A phenylalanine sits among leucines on one helix of the target, a response regulator receiver protein from Alphaproteobacteria, and marks a hydrophobic patch bordered by charged residues. Nothing here is measured in a laboratory: the structures and the effect of every swap are computed.

Target sequence: MKIERVLIVDDSNADLFLSELVIKKHDKNIEIQTAYNGREALEILDSLDVQPDIIFLDINMPEMNGHEFLEIYNQRTDQTSVVIMLTSSDQKIDIEKATAYDCVKHFFTKPLDEDDLKMLALENFS

Starting minibinder, 65 residues: SLEAILEEYTDPEEVAHVAAFEAAHDILIDRRRRGQLSDEEAHARLKPAVEELLRILRALEEARQ

In silico complex, binder last:
């Protein structure tokens, strides 16, 4: 897929910085937006004329966590983004719950790796 | 946006700190690729290093008039 626009959803400034650094190293022209939880992510998605190609989504966040975000996002008729889980959780229950949503294409553990981005760029999520 | 912040590091001291962090990051990622670190071990080392970097960058920004 062509990656032009990314939304990163994570409550940690450190993890946001790490992910942004890796994404920019991969392709400096990628437009990056960030949200600190699922509610902010939904507000950003509602405001955008052009939806992100990829949403990188953490699970453990205050107010609205990643699972709660997915439940709401899955009901939207305008869900066109590929969701990639990017989280420190490796628990089987979290993997099973997240990957049950059709929009979730991969479950990655932190930190984001440039090789993972290269793989995503080569995939076709038609 | 955060992407604009990353591209606007023009102060030589800020650039040096970011470059040093990137070099350390690349070393840790290479060790993970070789199977010498798990994802969890790499993240546990990187996260505090980023927190320290962000503290340094914030202090440098505040010192600038």
């Amino acid at each position: 897929m062509k990656i032009e626009r990314v939304l990163i959803v994570d409550d940690s400034n450190a993890d946001l910085f790490l992910s942004e650094l890796v994404i920019k190293k991969h392709d400096k022209n990628i437009e990056i937006q960030t949200a600190y939880n699922g509610r902010e992510a939904l507000e950003i998605l509602d405001s955008l004329d052009v939806q992100p190609d990829i949403i990188f989504l953490d699970i453990n966040m205050p107010e609205m966590n990643g699972h709660e975000f997915l439940e709401i996002y899955n009901q939207r008729t305008d869900q066109t983004s590929v969701v990639i889980m990017l989280t420190s959780s490796d628990q089987k229950i979290d993997i099973e719950k997240a990957t049950a949503y059709d929009c979730v294409k991969h479950f990655f553990t932190k930190p984001l790796d440039e090789d993972d981005l290269k793989m995503l760029a080569l995939e076709n999520f038609s | 946006s955060l992407e604009a912040i990353l591209e606007e590091y023009t102060d030589p001291e800020e650039v040096a700190h970011v470059a040093a962090f990137e070099a350390a990051h690349d070393i840790l990622i290479d060790r993970r690729r070789r199977g010498q670190l798990s994802d969890e071990e790499a993240h546990a080392r990187l996260k505090p290093a980023v927190e320290e970097l962000l503290r340094i960058l914030r202090a440098l920004e505040e010192a600038r008039q």

That phenylalanine is target F17. Together with A14, L18, L21 and the loop residue P111, it receives the binder's two helices. Binder helix 1 supplies F21 and salt bridges to target K25, D113 and D115, while helix 2 lays L46, V50, L53 and L54 along the patch. Each step alters the working design, the best binder so far, and swaps carry forward only when they improve on it.

## Step 1: position 39

Swapping D to S at position 39 is favored by the calculation and enters the working design. On helix 2, the aspartate hydrogen-bonds to target T109, whereas the serine only grazes T109, K110 and P111. These contacts do not explain the gain, though a small neutral group may be easier to accommodate beside this loop.

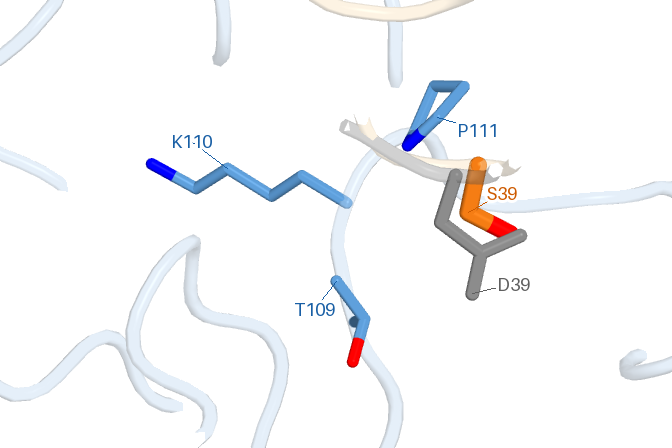
D to S at position 39, with the old side chain in gray, the new in orange and target T109, K110 and P111 in blue. Only one of the repeated predictions is pictured each time, with dashes for its possible hydrogen bonds; some don't hold up in repeat predictions, and the text doesn't count them.

## Step 2: positions 33, 46 and 47

R to E at position 33, L to E at position 46 and K to E at position 47 make a far poorer predicted binder, with no reliable placement. Beforehand, binder R33 pairs with target D113 and D115, L46 covers target L18 and P111, and K47 pairs with target D15. The glutamates probably bring like charges together and put charge on a nonpolar surface.

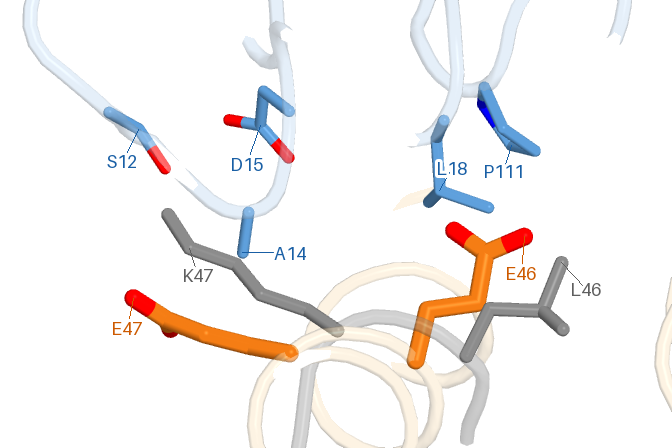
K to E at position 47 and L to E at position 46, with target D15, L18 and P111.

## Step 3: positions 3, 47 and 51

With E to R at position 3, K to R at position 47 and E to Y at position 51, the modelled interface deteriorates sharply. Binder R3 skims target E20, R47 keeps the salt bridge to target D15, and Y51 rests on target A14, with both R47 and Y51 hydrogen-bonding to target S12. Packing is lost between position 47 and target A14 and D15, and between binder L54 and target N13, but no single cause stands out.

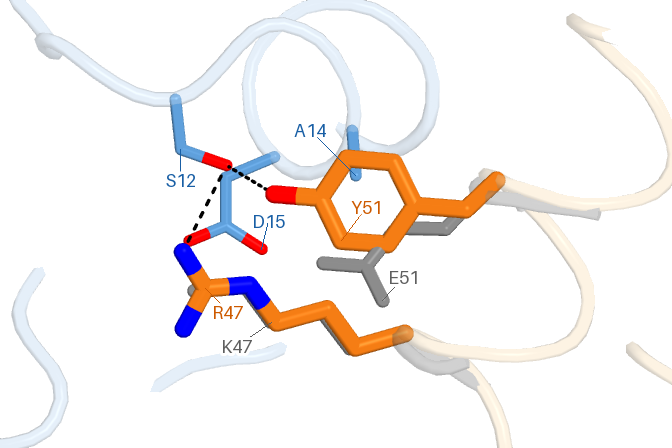
K to R at position 47 and E to Y at position 51, with target S12, A14 and D15.

## Step 4: positions 22, 32 and 33

The calculation strongly disfavors E to L at position 22, R to E at position 32 and R to Q at position 33. In the working design, binder E22 pairs with target K25, and the arginines engage target D113 and D115. The variant has no trustworthy pose, plausibly because helix 1 no longer complements these charges.

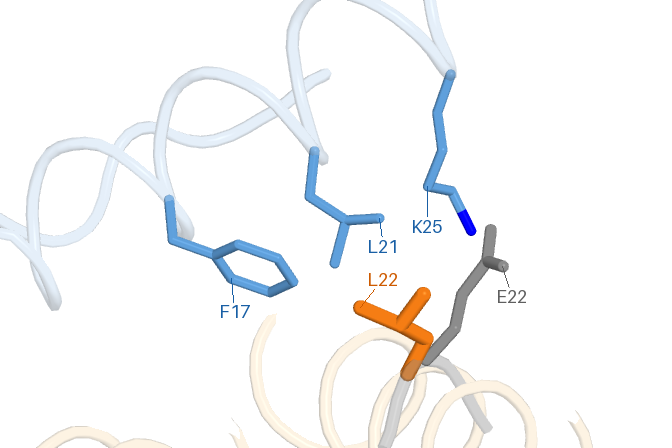
E to L at position 22, overlaid on the earlier pose, with target F17, L21 and K25.

## Step 5: positions 22, 32 and 43

E to M at position 22, R to L at position 32 and H to D at position 43 are together predicted to be very harmful, leaving the binder's placement uncertain. The charges that pair with target K25 and D113 are gone. An aspartate also replaces the histidine that hydrogen-bonds to target D15, which may turn attraction into repulsion.

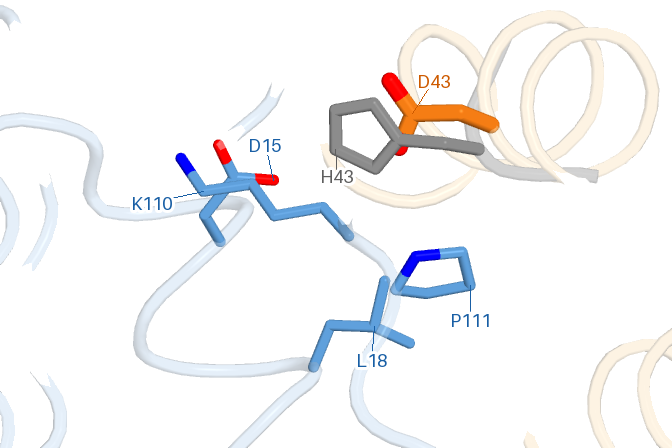
H to D at position 43, overlaid on the earlier pose, with target D15, K110 and P111.

## Step 6: position 51

The predicted effect of E to W at position 51 is negative. The glutamate, on helix 2, hardly reaches target A14, while the tryptophan lies against it. Binder K47 gains a hydrogen bond to target S12, but L54 leaves target N13. The bulky ring may disturb the seating of the helix, so added contact need not mean a better fit.

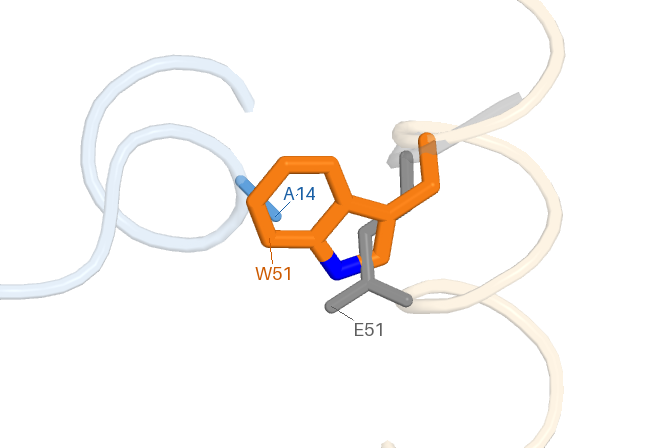
E to W at position 51, beside target A14.

## Step 7: positions 3, 47 and 50

Combining E to N at position 3, K to Q at position 47 and V to W at position 50 gives a much poorer predicted binder with no dependable pose. Binder E3 has no lasting contact to lose, but V50 nestles among target A14, F17 and L18, where tryptophan is probably too large. Glutamine also cannot keep the salt bridge to target D15.

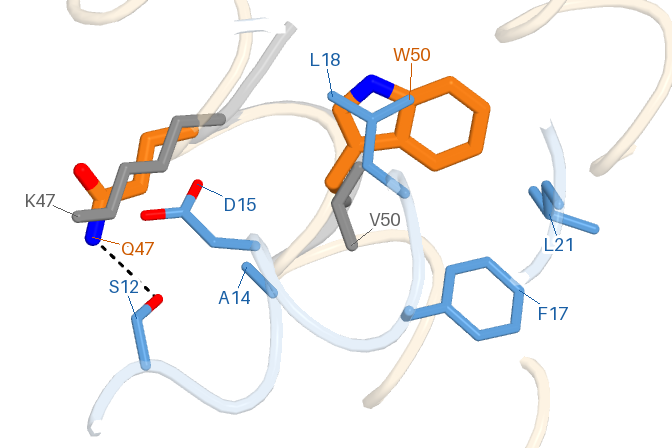
V to W at position 50 and K to Q at position 47, with target A14, D15, F17 and L18.

## Step 8: positions 6, 18 and 25

L to W at position 6, V to W at position 18 and H to M at position 25 are heavily disfavored. Binder position 6 stays out of steady contact and position 25 remains marginal, while W18 newly meets target F17 and L21. Binder F21 loses target L18 and L54 loses target N13, suggesting that the added bulk displaces existing packing.

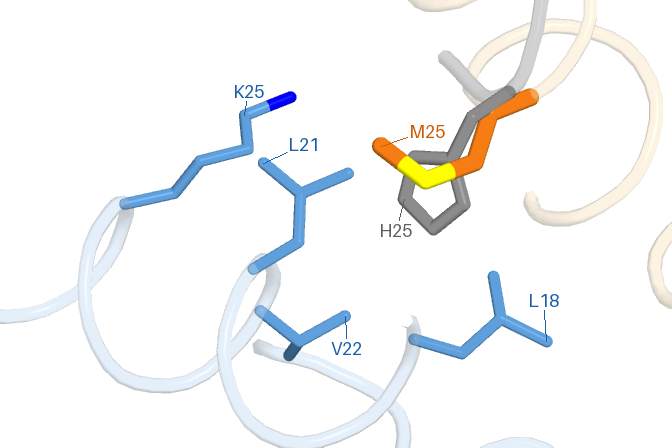
H to M at position 25, with target L18, L21, V22 and K25.

## Step 9: positions 21, 22 and 51

After F to W at position 21, E to Y at position 22 and E to R at position 51, the modelled interface deteriorates greatly, and the binder cannot be placed with confidence. The swaps enlarge the ring facing target L18 and L21, remove an acidic partner of target K25 and reverse a charge near target A14. Their shares in the damage cannot be separated here.

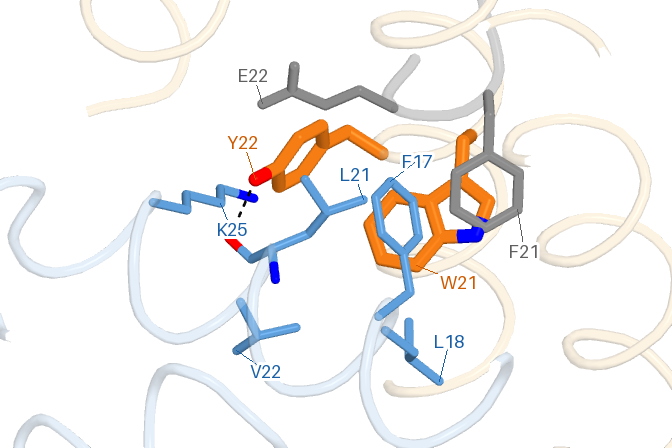
F to W at position 21 and E to Y at position 22, with target L18, L21 and K25.

## Step 10: positions 29, 39 and 47

I to Q at position 29, S to V at position 39 and K to M at position 47 have a strongly negative predicted effect, and no credible pose emerges. Binder I29 and S39 only brush the target loop around P111. Methionine keeps much of lysine's reach but lacks the charge that pairs with target D15, one possible contributor.

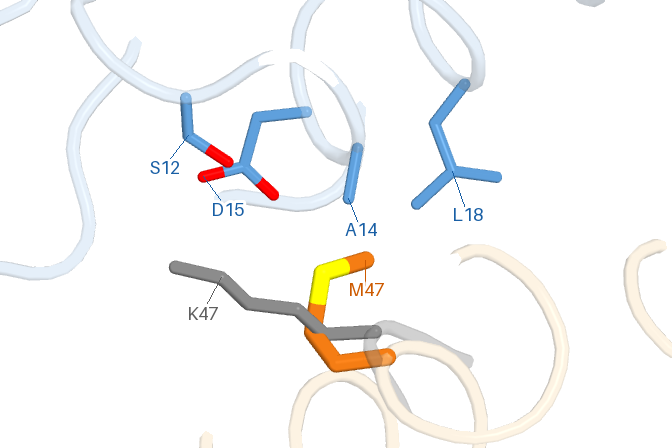
K to M at position 47, with target S12, A14, D15 and L18.

## Step 11: position 46

On its own, L to Y at position 46 is predicted to be very harmful. The tyrosine keeps leucine's contacts with target L18 and P111 and adds K110. Its helix 2 neighbours suffer, however: binder H43 leaves target P111, and K47 loses its packing and salt bridge with target D15. Despite new packing from helix 1, the likely reading is that the ring overfills a leucine-sized space.

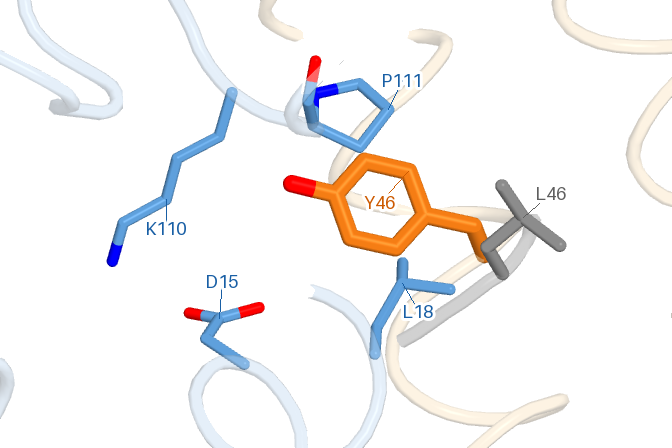
L to Y at position 46, with target D15, L18, K110 and P111.

## Step 12: position 2

L to Y at position 2 is predicted to be harmless, but brings no gain and is not kept. The leucine, in the binder's N-terminal loop, has no stable partner. The tyrosine leans on target L21 and K25 and hydrogen-bonds to K25, contacts that leave the lack of benefit unexplained.

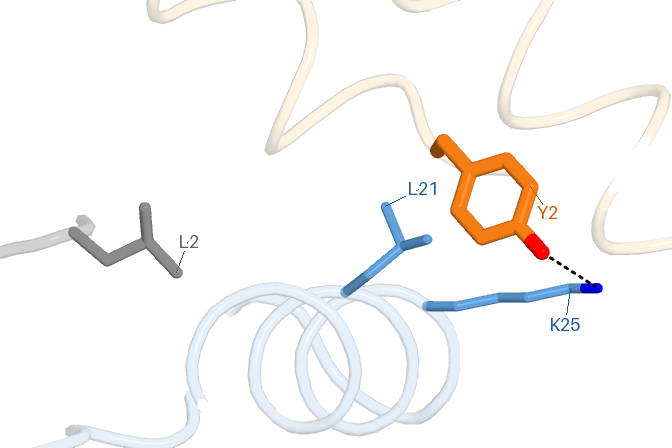
L to Y at position 2, the old binder overlaid on the new pose, with target L21 and K25.

## Step 13: position 3

The calculation is essentially indifferent to E to K at position 3, and the working design stands. Neither side chain holds a contact with the target, which probably explains why this loop position tolerates a charge reversal.

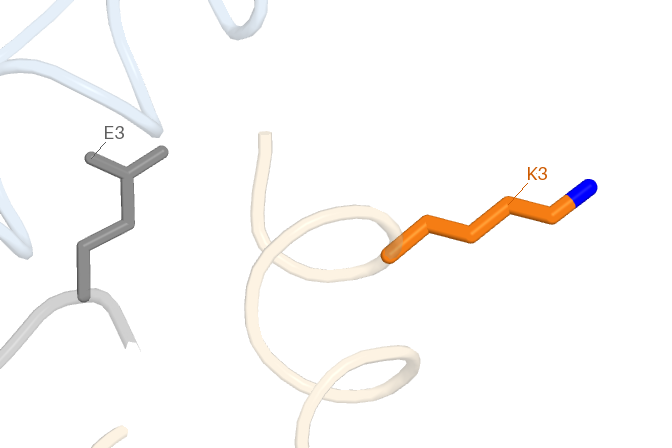
E to K at position 3, the old binder overlaid on the new pose, with no target residue close enough to draw.

## Step 14: position 21

Taken alone, F to W at position 21 yields a poorer predicted binder. Both rings reach from helix 1 to target L18 and L21, and tryptophan adds target F17. The contacts show no obvious penalty, so phenylalanine may simply match the shape of this surface better.

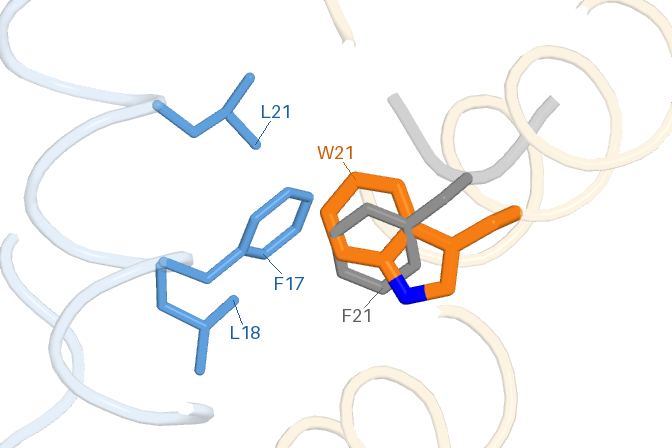
F to W at position 21, with target F17, L18 and L21.

## Step 15: positions 22, 42 and 47

E to D at position 22, A to G at position 42 and K to R at position 47 have a roughly neutral predicted effect and are not kept. Binder D22 still pairs with target K25, G42 gives up target P111, and R47 trades target A14 and D15 for a hydrogen bond to S12. Binder R33 loses its salt bridge to target D113, while E8 gains one to target K24, perhaps compensating. The salt bridge to target D15 thus appears dispensable in this setting.

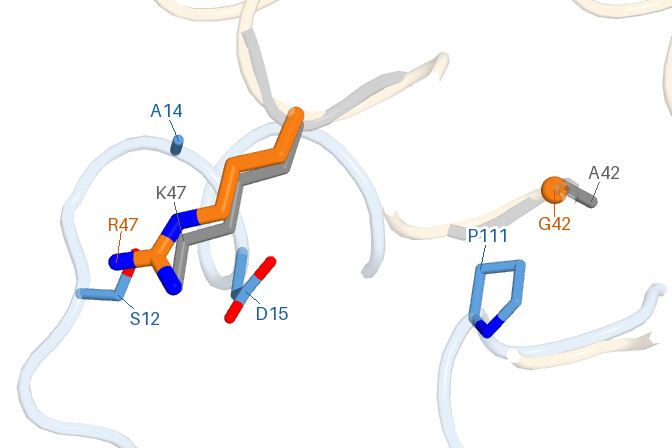
K to R at position 47 and A to G at position 42, with target S12, A14, D15 and P111.

## Step 16: positions 18, 43 and 54

With V to M at position 18, H to L at position 43 and L to F at position 54, the modelled interface improves, and all three join the working design. Binder M18 newly reaches target F17, and F54 keeps contact with that ring while releasing target N13. Binder L43 stays against target K110 and P111 without histidine's hydrogen bond to D15.

Elsewhere, binder E7 pairs with target K24, I29 settles on target P111, and R32 exchanges its salt bridge to target D113 for a hydrogen bond to the backbone of T109. Fuller nonpolar cover of target F17 and P111 is a plausible reason for the gain, though no swap can be credited alone.

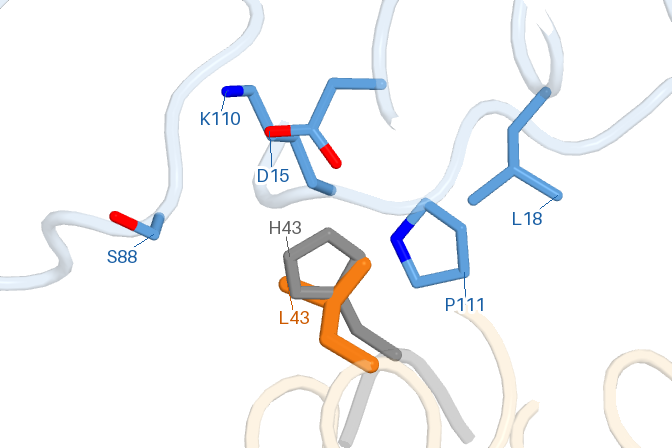
H to L at position 43, with target D15, L18, K110 and P111.

## Step 17: positions 3, 33 and 39

E to K at position 3, R to N at position 33 and S to D at position 39 are strongly disfavored, with no reliable pose. Asparagine cannot form arginine's salt bridges to target D113 and D115, and aspartate replaces a serine that now hydrogen-bonds to target T109 and the backbone of K110. Since the position 3 swap is neutral in step 13, these two are the likelier causes.

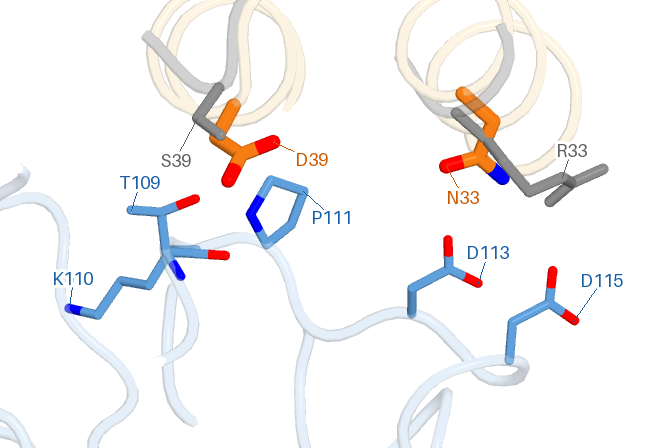
S to D at position 39 and R to N at position 33, overlaid on the earlier pose, with target T109, K110, D113 and D115.

## Step 18: positions 2, 7 and 29

L to Y at position 2, E to R at position 7 and I to M at position 29 are together predicted to be helpful, and are kept. Binder Y2 now lies against target N13 and L16 and hydrogen-bonds to E20, a different site from step 12. Binder R7 gives up the salt bridge to target K24, while M29 extends isoleucine's packing from target P111 to D113. Binder R32 also regains its salt bridge to target D113. The benefit may come from the tyrosine's new seat, closer cover of the target loop, or both.

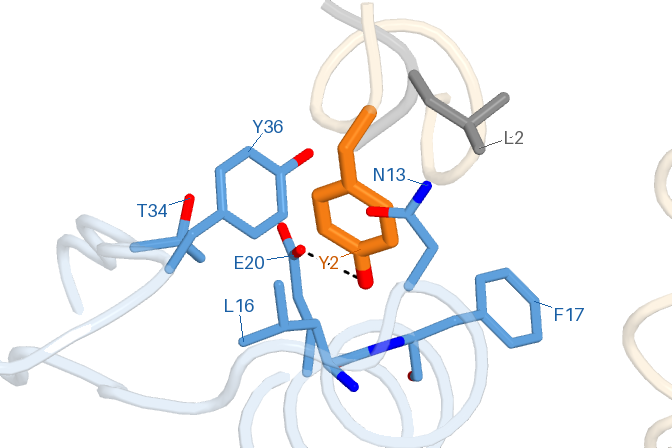
L to Y at position 2, the old binder overlaid on the new pose, with target N13, L16, F17 and E20.

## What this target wants

Step 18 gives the overall best design, a far better predicted binder than the start, with a confidently modelled interface. It carries the swaps of steps 1, 16 and 18.

Final sequence: SYEAILREYTDPEEVAHMAAFEAAHDILMDRRRRGQLSSEEALARLKPAVEELFRILRALEEARQ

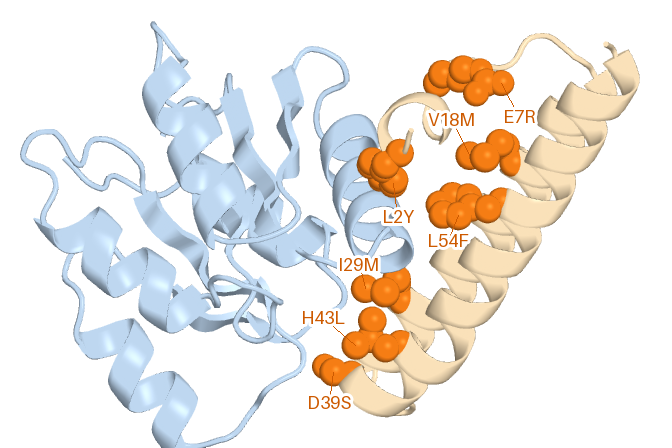
The final complex, with the target pale blue, the binder pale orange and side chains that differ from the start as orange spheres.

The predictions favor a fitted hydrophobic core. Binder M18, F21, V50, L53 and F54 surround target F17, while binder M29, A42, L43 and L46 cover target P111, with L46 also reaching target L18. Binder Y2 and L6 extend the packing along the target helix.

At the rim, they favor complementary polar groups: arginines at binder positions 32 and 33 near target D113 and D115, an acid such as binder D26 facing target K25, a basic residue at position 47 near target S12 and D15, and a small serine at position 39 beside target T109.

They argue against oversized rings on the binder's contact face, since tryptophan at position 21 or 51 and especially tyrosine at position 46 are each disfavored alone. They also argue against removing or reversing the binder's charges at positions 22, 32, 33 and 47, although that evidence comes only from combined swaps.